Substitutions in a minibinder for 3-hydroxyacyl-[acyl-carrier-protein] dehydratase

The target is 3-hydroxyacyl-[acyl-carrier-protein] dehydratase from Rossellomorea: MKDIRSILPHRFPFLLIDEIVEVEEGRRAVGVKLVSQHDCEGSPDGAFPRGFILEAMAQMSGAALHSESRSNGLGMLAGIDNGRFYQDVFAGDRLTLTIDITRNKGRIVKGRGTAAIDSRIVCEADLLFAFQSMT

Starting binder: DDDDRDLALLLDAPPNTFVVVFFLPEPDGGFRMRVVVASSLEEAERLARERKRRDPNVEIEIFRTDDQGRPLVTFRA

Modelled complex:
């Protein structure tokens, strides 16, 4: 129903998420990435780049924090830590990407991201976001 | 770290450049991500080689961005 581009502000240059399937504003979002052969182009071992997995998780925060209470504009990713990769991802895999907002203090927001194939988590990380101050 | 200012996102990289992404091991067994822009492939490869020498278990990806800023992975180790 909703246009995904109206929910997820593009970071630039491209949106990785194919579909948003659940949003609980300020708390959680769930999306889907269907990994294509094009997404893996250039990869020496054919794997979907780990940097793209983490970027897709970061984009999910835009859906979770789309809303209503943000007077300062869009948050910027400030860092990723406590990350773990459990298995590689390849063309044909369907990633379910989840972000759960775990802390929201002032200008700093923290979420826990996961990427899964079926029920198996393949990547997880803490994502930290900083909101811009008005100048 | 207290002083480092990483480029936050791979997708924030300028067009026609190289981006080195490090997945830096942390003491608790996880990783922290760091993203560094390089002006040439030679510089990107040097940064990667230097980090691998210090920490052979670090995982690294290098991307090239096209004239629209779209990243394409060119190296994984």
């Amino acid at each position: 129903m909703k246009d995904i581009r109206s929910i997820l502000p593009h970071r630039f240059p491209f949106l990785l998420i194919d579909e948003i399937v659940e949003v609980e504003e300020g708390r959680r979002a769930v999306g889907v990435k269907l990994v294509s052969q094009h997404d893996c182009e250039g990869s020496p071992d054919g794997a979907f780049p780990r940097g793209f997995i983490l970027e897709a998780m970061a984009q999910m925060s835009g859906a979770a924090l789309h809303s209503e209470s943000r007077s300062n504009g869009l948050g910027m990713l400030a860092g990723i830590d406590n990350g773990r990769f459990y298995q590689d991802v390849f063309a044909g895999d369907r990633l379910t990407l989840t972000i759960d907002i775990t802390r929201n203090k002032g200008r700093i927001v923290k979420g826990r991201g996961t990427a899964a194939i079926d029920s198996r988590i393949v990547c997880e990380a803490d994502l930290l976001f900083a909101f811009q101050s008005m100048t | 770290d207290d002083d480092d200012r990483d480029l936050a996102l791979l997708l924030d990289a300028p067009p026609n450049t190289f981006v080195v992404v490090f997945f830096l091991p942390e003491p608790d067994g996880g990783f922290r991500m760091r993203v560094v822009v390089a002006s040439s492939l030679e510089e990107a490869e040097r940064l990667a080689r230097e980090r691998k020498r210090r920490d052979p278990n670090v995982e690294i990806e290098i991307f090239r961005t096209d004239d629209q800023g779209r990243p394409l992975v060119t190296f994984r180790a």

All structures and binding effects here are computed, not measured, and may be mistaken.

Step 1. Problem: Each step modifies the template, the best binder so far. Binder D28 hydrogen-bonds through its backbone to target R84, while M33 touches target L54 and pairs backbones with I80. What does D28→W + M33→D do? Solution: It is predicted to be severely damaging, and no reliable pose emerges. Aspartate is probably costly beside those nonpolar target residues, though the tryptophan may contribute.

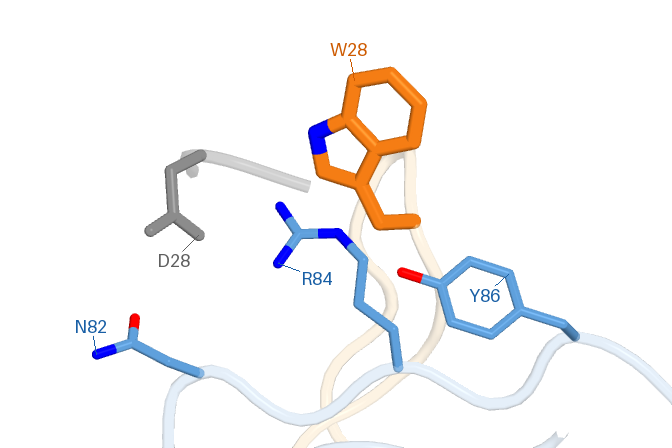
D28→W near target N82, R84 and Y86, with the old side chain gray, the new one orange and target residues blue. Each close-up shows one of several predicted models, with close polar atoms joined by dashes; some don't hold up in repeat predictions, and the text doesn't count them.

Step 2. Problem: Binder L11 rests against target F14 and E55, and F23 against target R50, L54 and F85. How does L11→M + F23→H fare? Solution: The variant is far inferior by the score. It docks differently, with M11 against target H10 and F129 and H23 lacking a steady partner. Smaller, more polar histidine may be unable to replace phenylalanine on a largely nonpolar patch.

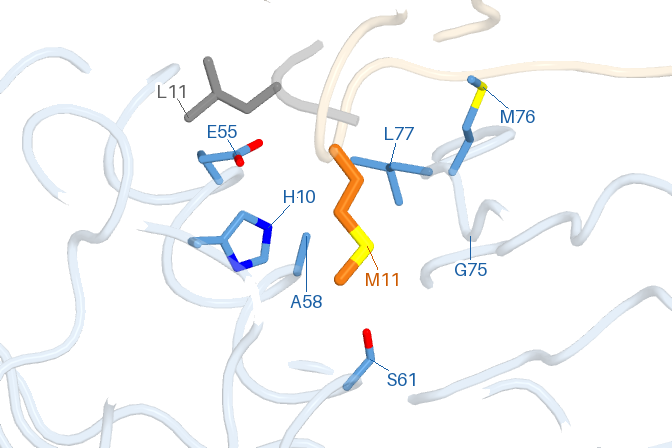
L11→M with target H10, E55, M76 and L77.

Step 3. Problem: Binder E59 forms a salt bridge with target R50, and P71 touches target F52. What follows from E59→W + P71→F? Solution: The pair is predicted to be highly damaging. Both aromatic rings keep the old partners, but the salt bridge disappears and the binder's loop at 8–11 loses contacts with target L77, F52 and F14. Despite new contacts elsewhere, bulk apparently makes a poor replacement for charge pairing and a compact fit.

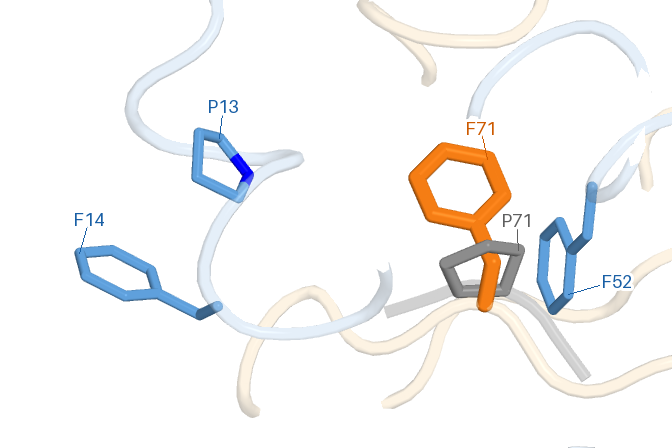
P71→F beside target P13, F14 and F52.

Step 4. Problem: Binder E61 lies against target P49 and R50 and hydrogen-bonds to the backbone of R50 and G51. Binder P71 touches target F52, L72 touches target E41, and Q68 has no steady partner. What about E61→D + Q68→H + P71→Q + L72→F? Solution: By the score, this is greatly inferior. The binder relocates, D61 pairs with target R5, and the other new residues make little or no contact. Aspartate keeps the charge but may be too short for the original hydrogen bonds.

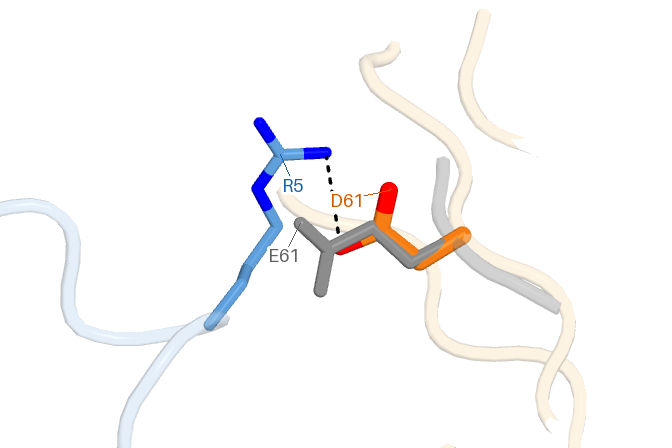
E61→D with target R5.

Step 5. Problem: Binder Q68 has no steady partner, R70 grazes target P13 and F14, L72 touches target E41, and V73 meets target G42, S43 and P49. How does Q68→E + R70→E + L72→R + V73→L compare? Solution: The set is predicted to be tolerated, about level with the template, which stays. L73 keeps valine's partners, R72 hydrogen-bonds to target H38, and both glutamates make only glancing contact. Some packing against target L77 and L54 is lost, but this edge seems accommodating.

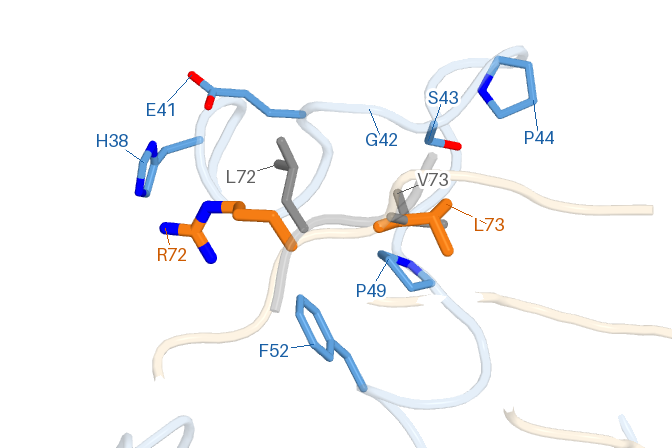
V73→L + L72→R near target H38, E41, G42, S43 and P49.

Step 6. Problem: Binder L9 leans on target E55 and L77. Binder R76 touches target P44 and forms salt bridges with D45 and D88, though it lies near the like-charged R50. What comes of L9→K + R76→I? Solution: A heavily damaging effect is predicted. The pose shifts, neither new residue holds a steady contact, and the loop around binder position 9 loses packing. Adding charge at a nonpolar contact and removing it beside acids are both plausible causes.

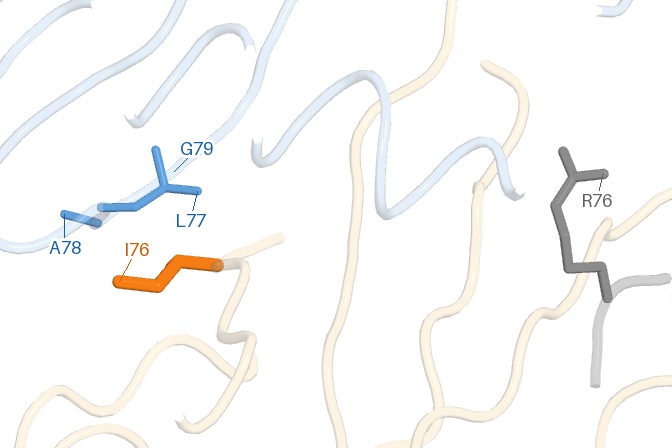
R76→I with target L77, A78 and G79.

Step 7. Problem: Binder R32 lies against target D81, and E61 hydrogen-bonds to the backbone of target R50 and G51. What is the effect of R32→G + E61→Y? Solution: The score places it far below the template. In a different pose, Y61 meets target I4 and G32 only brushes target I80. Tyrosine probably cannot reproduce glutamate's hydrogen bonds, and glycine may loosen the binder strand that pairs with the target.

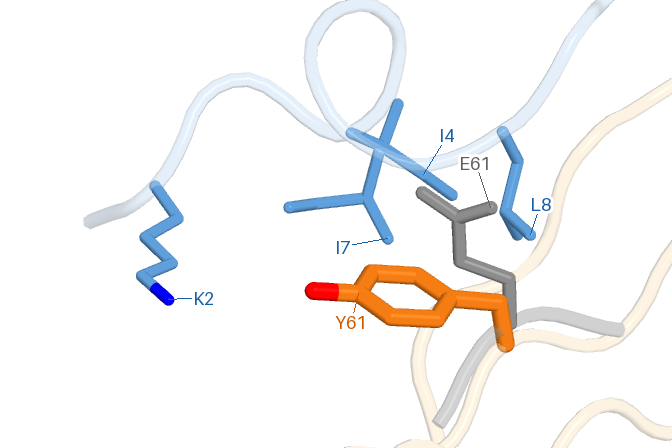
E61→Y with target K2, I4, I7 and L8.

Step 8. Problem: Binder L10 covers target G51 and F52 and makes a backbone hydrogen bond to E55, while T74 skims target G42 and P44. Where does L10→S + T74→A stand? Solution: It is inferior by the score. S10 only grazes target E55, and A74 only G42. Binder L11 takes over G51 and F52, perhaps cushioning the loss of a nonpolar side chain, but binder L72 and R76 also give up packing.

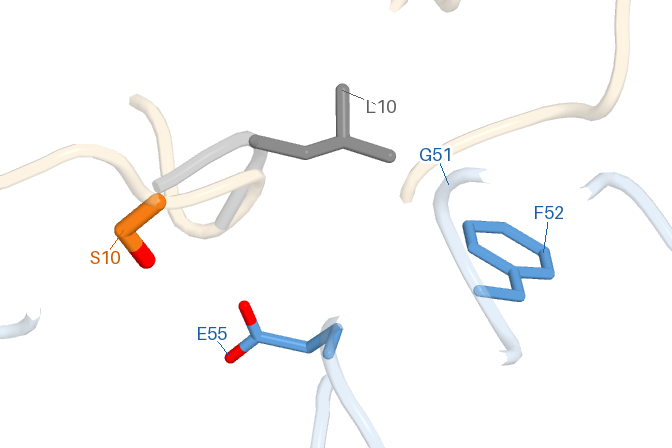
L10→S beside target G51, F52 and E55.

Step 9. Problem: Binder F31 sits against target L54, G83, R84 and F85 and pairs its backbone with N82 and G83. Binder D28 makes a backbone hydrogen bond to target R84. What happens with D28→S + F31→N? Solution: The change is predicted to be very damaging, leaving no dependable pose. Small, polar asparagine likely cannot fill the space held by the aromatic ring.

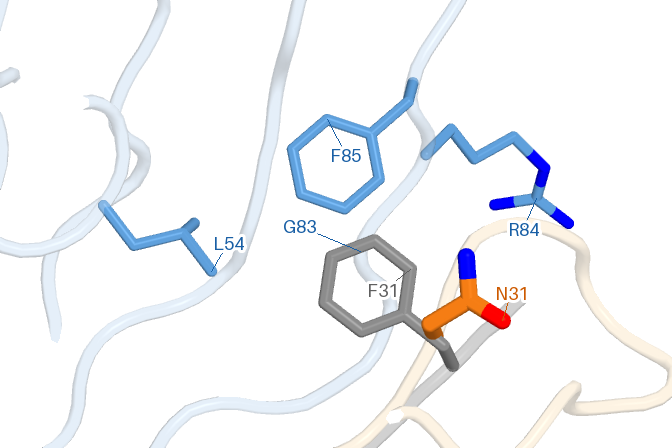
F31→N near target L54, G83, R84 and F85.

Step 10. Problem: Binder A8 touches target L77, and L9 touches target E55 and L77. Binder E26 grazes target D81 and N82, and G30 grazes target G83 and R84. How does A8→P + L9→M + E26→K + G30→S fare? Solution: It is predicted to be advantageous and becomes the template. K26 forms a salt bridge with target D81 and a hydrogen bond to N82, and S30 settles against N82 and R84. M9 keeps leucine's partners, while P8 brushes target M76 and L77. Reversing the charge beside an acid plausibly helps, although no substitution is isolated.

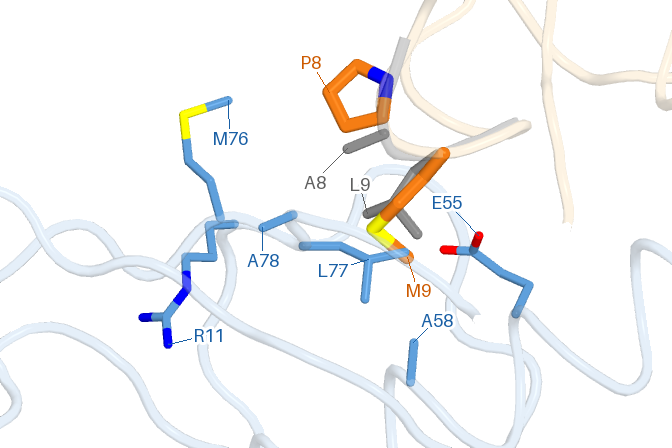
L9→M + A8→P near target E55, M76 and L77.

Step 11. Problem: Binder F23 and F31 both contact target L54 and F85, R32 lies against target D81, and R70 now touches target F14. What does F23→L + F31→K + R32→Q + R70→A do? Solution: The result is much inferior by the score. The pose changes: L23 retains only target R50, and K31 pairs with F85 but brings its positive charge near R50. Q32 makes faint contact and A70 still meets target F14. Losing both rings probably strips the nonpolar center of the interface.

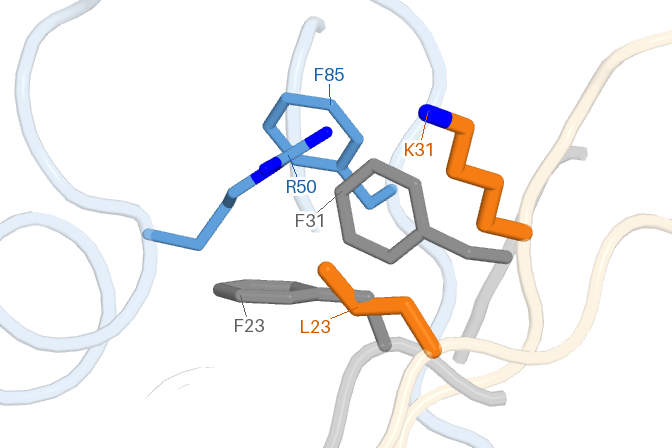
F31→K + F23→L with target R50 and F85.

Step 12. Problem: Binder S30 touches target N82 and R84, and F31 sits by target L54 and F85. Binder E61 bonds to the target backbone at R50 and G51, and R76 pairs with target D45 and D88. What about S30→T + F31→L + E61→Y + R76→K? Solution: The prediction is strongly damaging, with no trustworthy pose. Three substitutions are conservative, so suspicion falls on the tyrosine, also present in step 7, though the missing ring at 31 may matter too.

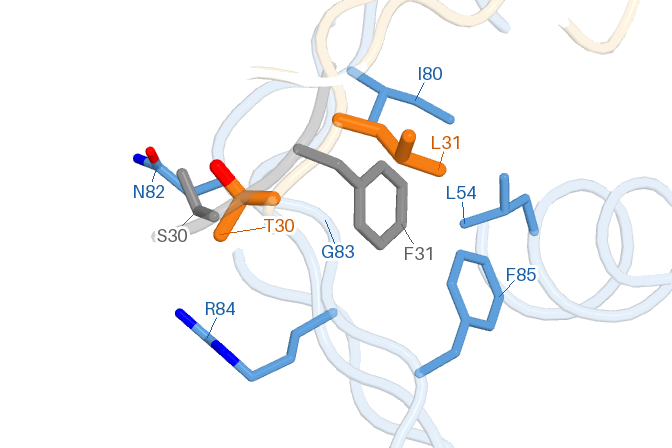
F31→L + S30→T near target L54, N82, R84 and F85.

Step 13. Problem: Binder L11 touches target P13, F14 and E55, while M33 contacts target L54 and pairs backbones with I80. What follows from L11→G + M33→L? Solution: The variant is superior by the score and is carried forward as the template. G11 makes a backbone hydrogen bond to target E55, and L33 preserves methionine's contacts. Binder M9 gains target L54, while binder R70 loses target F14. Glycine may let the loop settle closer, or leucine may fit more snugly.

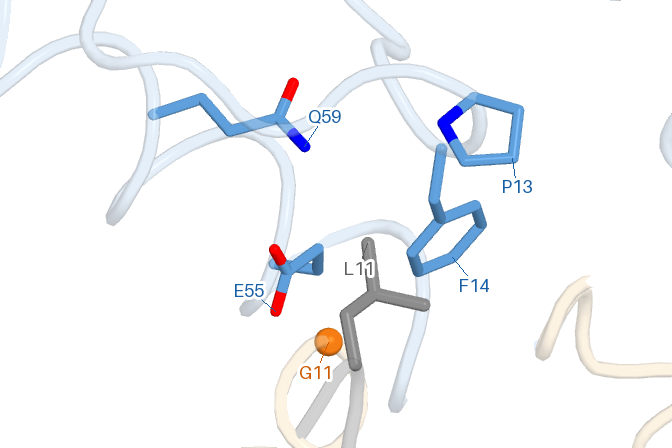
L11→G beside target P13, F14, E55 and Q59.

Step 14. Problem: Binder S30 and F31 line the target strand from N82 to F85, E61 bonds to the backbone of target R50 and G51, and P71 touches target F14 and F52. How does S30→Q + F31→K + E61→N + P71→W compare? Solution: It is predicted to be deeply damaging, and the binder finds no convincing placement. Removing both the ring at 31 and the carboxylate at 61 probably takes away two anchors at once.

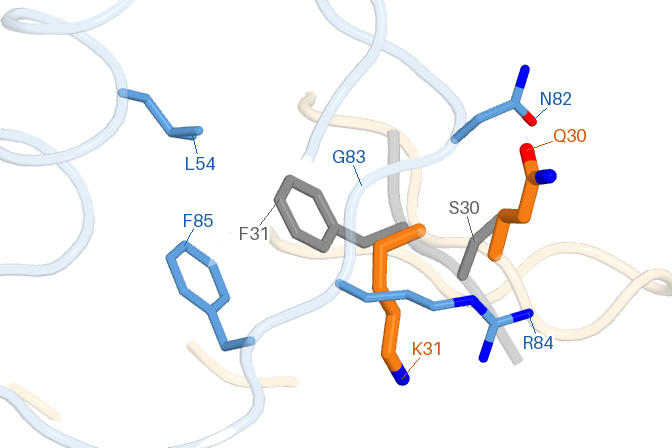
F31→K + S30→Q near target L54, N82, R84 and F85.

Step 15. Problem: Binder P8 touches target L77, and P71 touches target F14 and F52. Binder K26 and E59 form salt bridges with target D81 and R50, respectively. What comes of P8→A + K26→L + E59→S + P71→I? Solution: By the score, it is inferior by a wide margin. A8 and I71 maintain the packing, but L26 has no steady partner and S59 scarcely reaches target R50. Binder F31 also loses its backbone bond to target N82. The two missing salt bridges are a likely explanation.

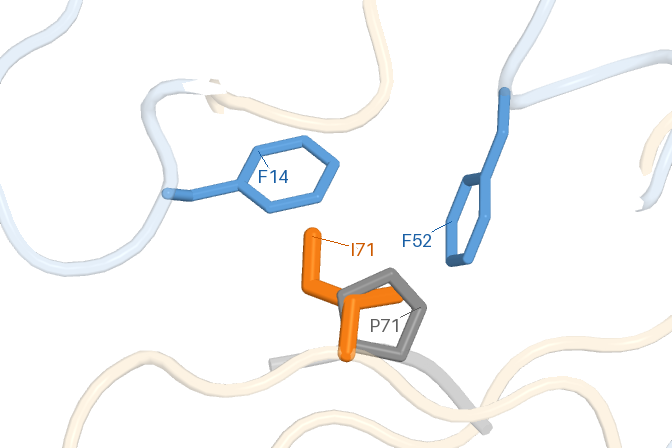
P71→I beside target F14 and F52.

Step 16. Problem: Binder F31 contacts target L54 and G83 through F85, and R32 lies against target D81. What is the effect of F31→R + R32→N? Solution: A damaging effect is predicted. The backbone pairing survives and N32 hydrogen-bonds to the backbone of target N82, but R31 loses the ring's packing and puts positive charge near target R50. Binder D28 gains a salt bridge to target R84 as K26 loses its own to D81. Strand pairing alone seems unable to compensate for the ring.

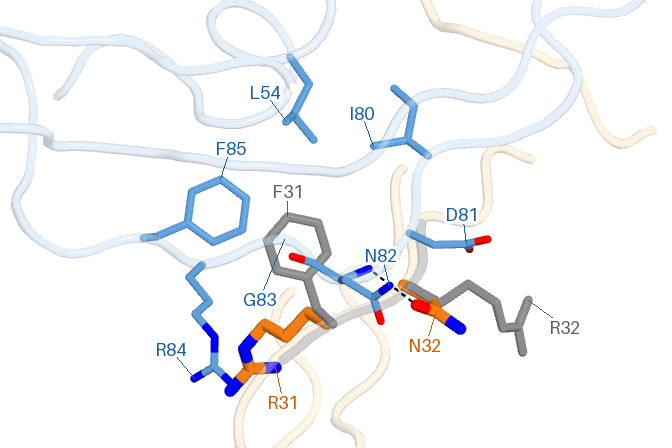
F31→R + R32→N near target L54, D81, N82 and F85.

Step 17. Problem: Binder D28 bonds to target R84 through its backbone, and G29 grazes that residue. Binder L33 touches target L54 and I80, and E61 bonds to the backbone of target R50 and G51. Where does D28→P + G29→Q + L33→V + E61→P stand? Solution: It is far inferior by the score, without a credible pose. Proline at 61 removes the carboxylate and may break its strand, while replacing D28 and G29 could distort the binder's turn.

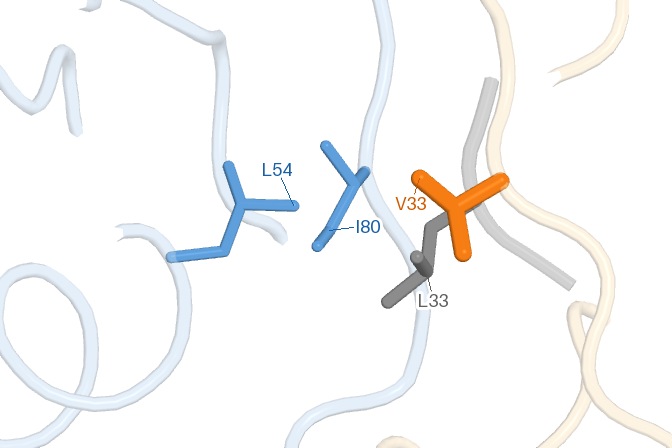
L33→V near target L54 and I80.

Step 18. Problem: Binder F31 sits by target L54 and F85, V73 meets target G42, S43 and P49, F75 skims target P44, and R76 pairs with target D45 and D88. What happens with F31→I + V73→I + F75→W + R76→L? Solution: The combination is predicted to be damaging. I31 keeps the backbone pairing but loses target L54 and R84. I73 adds target C40, W75 has no steady partner, and L76 rests on target S43 and P44 without salt bridges. The added packing apparently cannot offset the lost ring and charge.

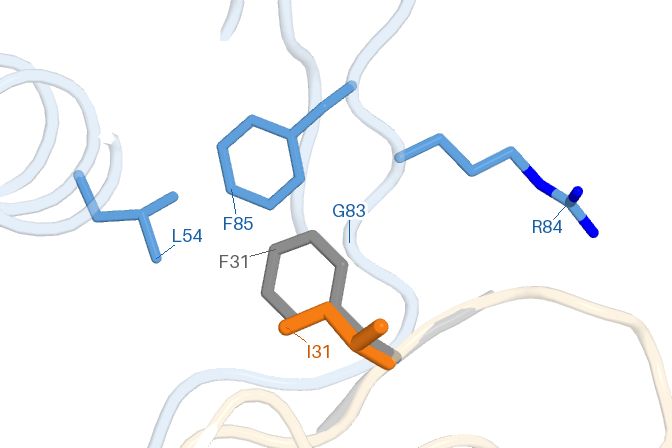
F31→I beside target L54, G83, R84 and F85.

Step 19. Problem: Binder S30 touches target N82 and R84, and L33 touches target L54 and I80. Binder R70 rests on target P13, which Q68 grazes. How does S30→G + L33→A + Q68→E + R70→E fare? Solution: The score rates it markedly inferior. A33 holds target I80 but no longer reaches L54, G30 makes only light contact, and both glutamates merely brush target P13. Those glutamates were tolerated within step 5, so the shortened side chains at 30 and 33 are the likelier cause.

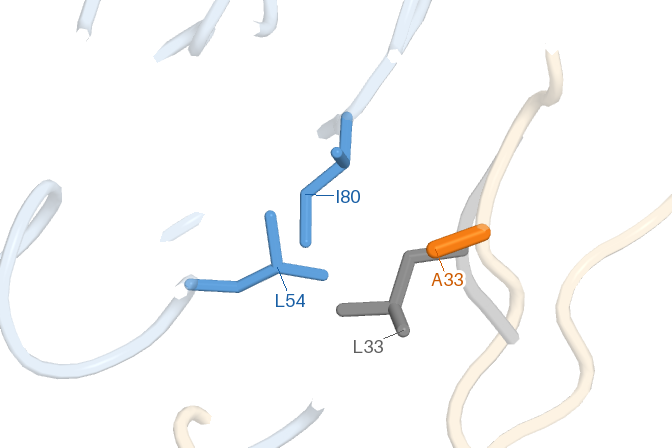
L33→A near target L54 and I80.

The best design overall is the template from step 13, superior to the start by the score and modelled with a confident interface. It carries A8→P + L9→M + L11→G + E26→K + G30→S + M33→L: DDDDRDLPMLGDAPPNTFVVVFFLPKPDGSFRLRVVVASSLEEAERLARERKRRDPNVEIEIFRTDDQGRPLVTFRA

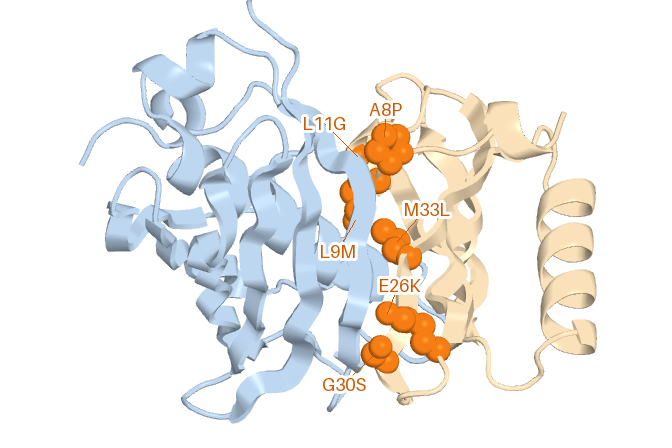
The final complex, with the target pale blue, the binder pale orange and side chains that differ from the start as orange spheres.

Substitutions always came in groups, so the preference at any one position is an inference. The predictions favor a binder strand paired with the target backbone at I80, N82 and G83, supported by nonpolar cover over target L54 and F85. That means phenylalanine at binder 23 and 31, and leucine or methionine at 33. In the binder's loop, they favor nonpolar residues at 9 and 10 for target L77 and F52, with glycine at 11 bonding to target E55. Compact proline suits binder 71, against target F52.

Around this core, the predictions favor matched charges: glutamates at binder 59 and 61 for target R50 and its neighboring backbone, lysine at 26 for target D81, and arginine at 76 for target D45 and D88. Serine at binder 30 suits target N82 and R84, while binder 68, 70, 72 and 73 appear more permissive. The changes to avoid are replacing binder F31 or E61, shortening the side chains at 10 or 33, putting charge into the nonpolar contacts, and trading salt bridges for bulk.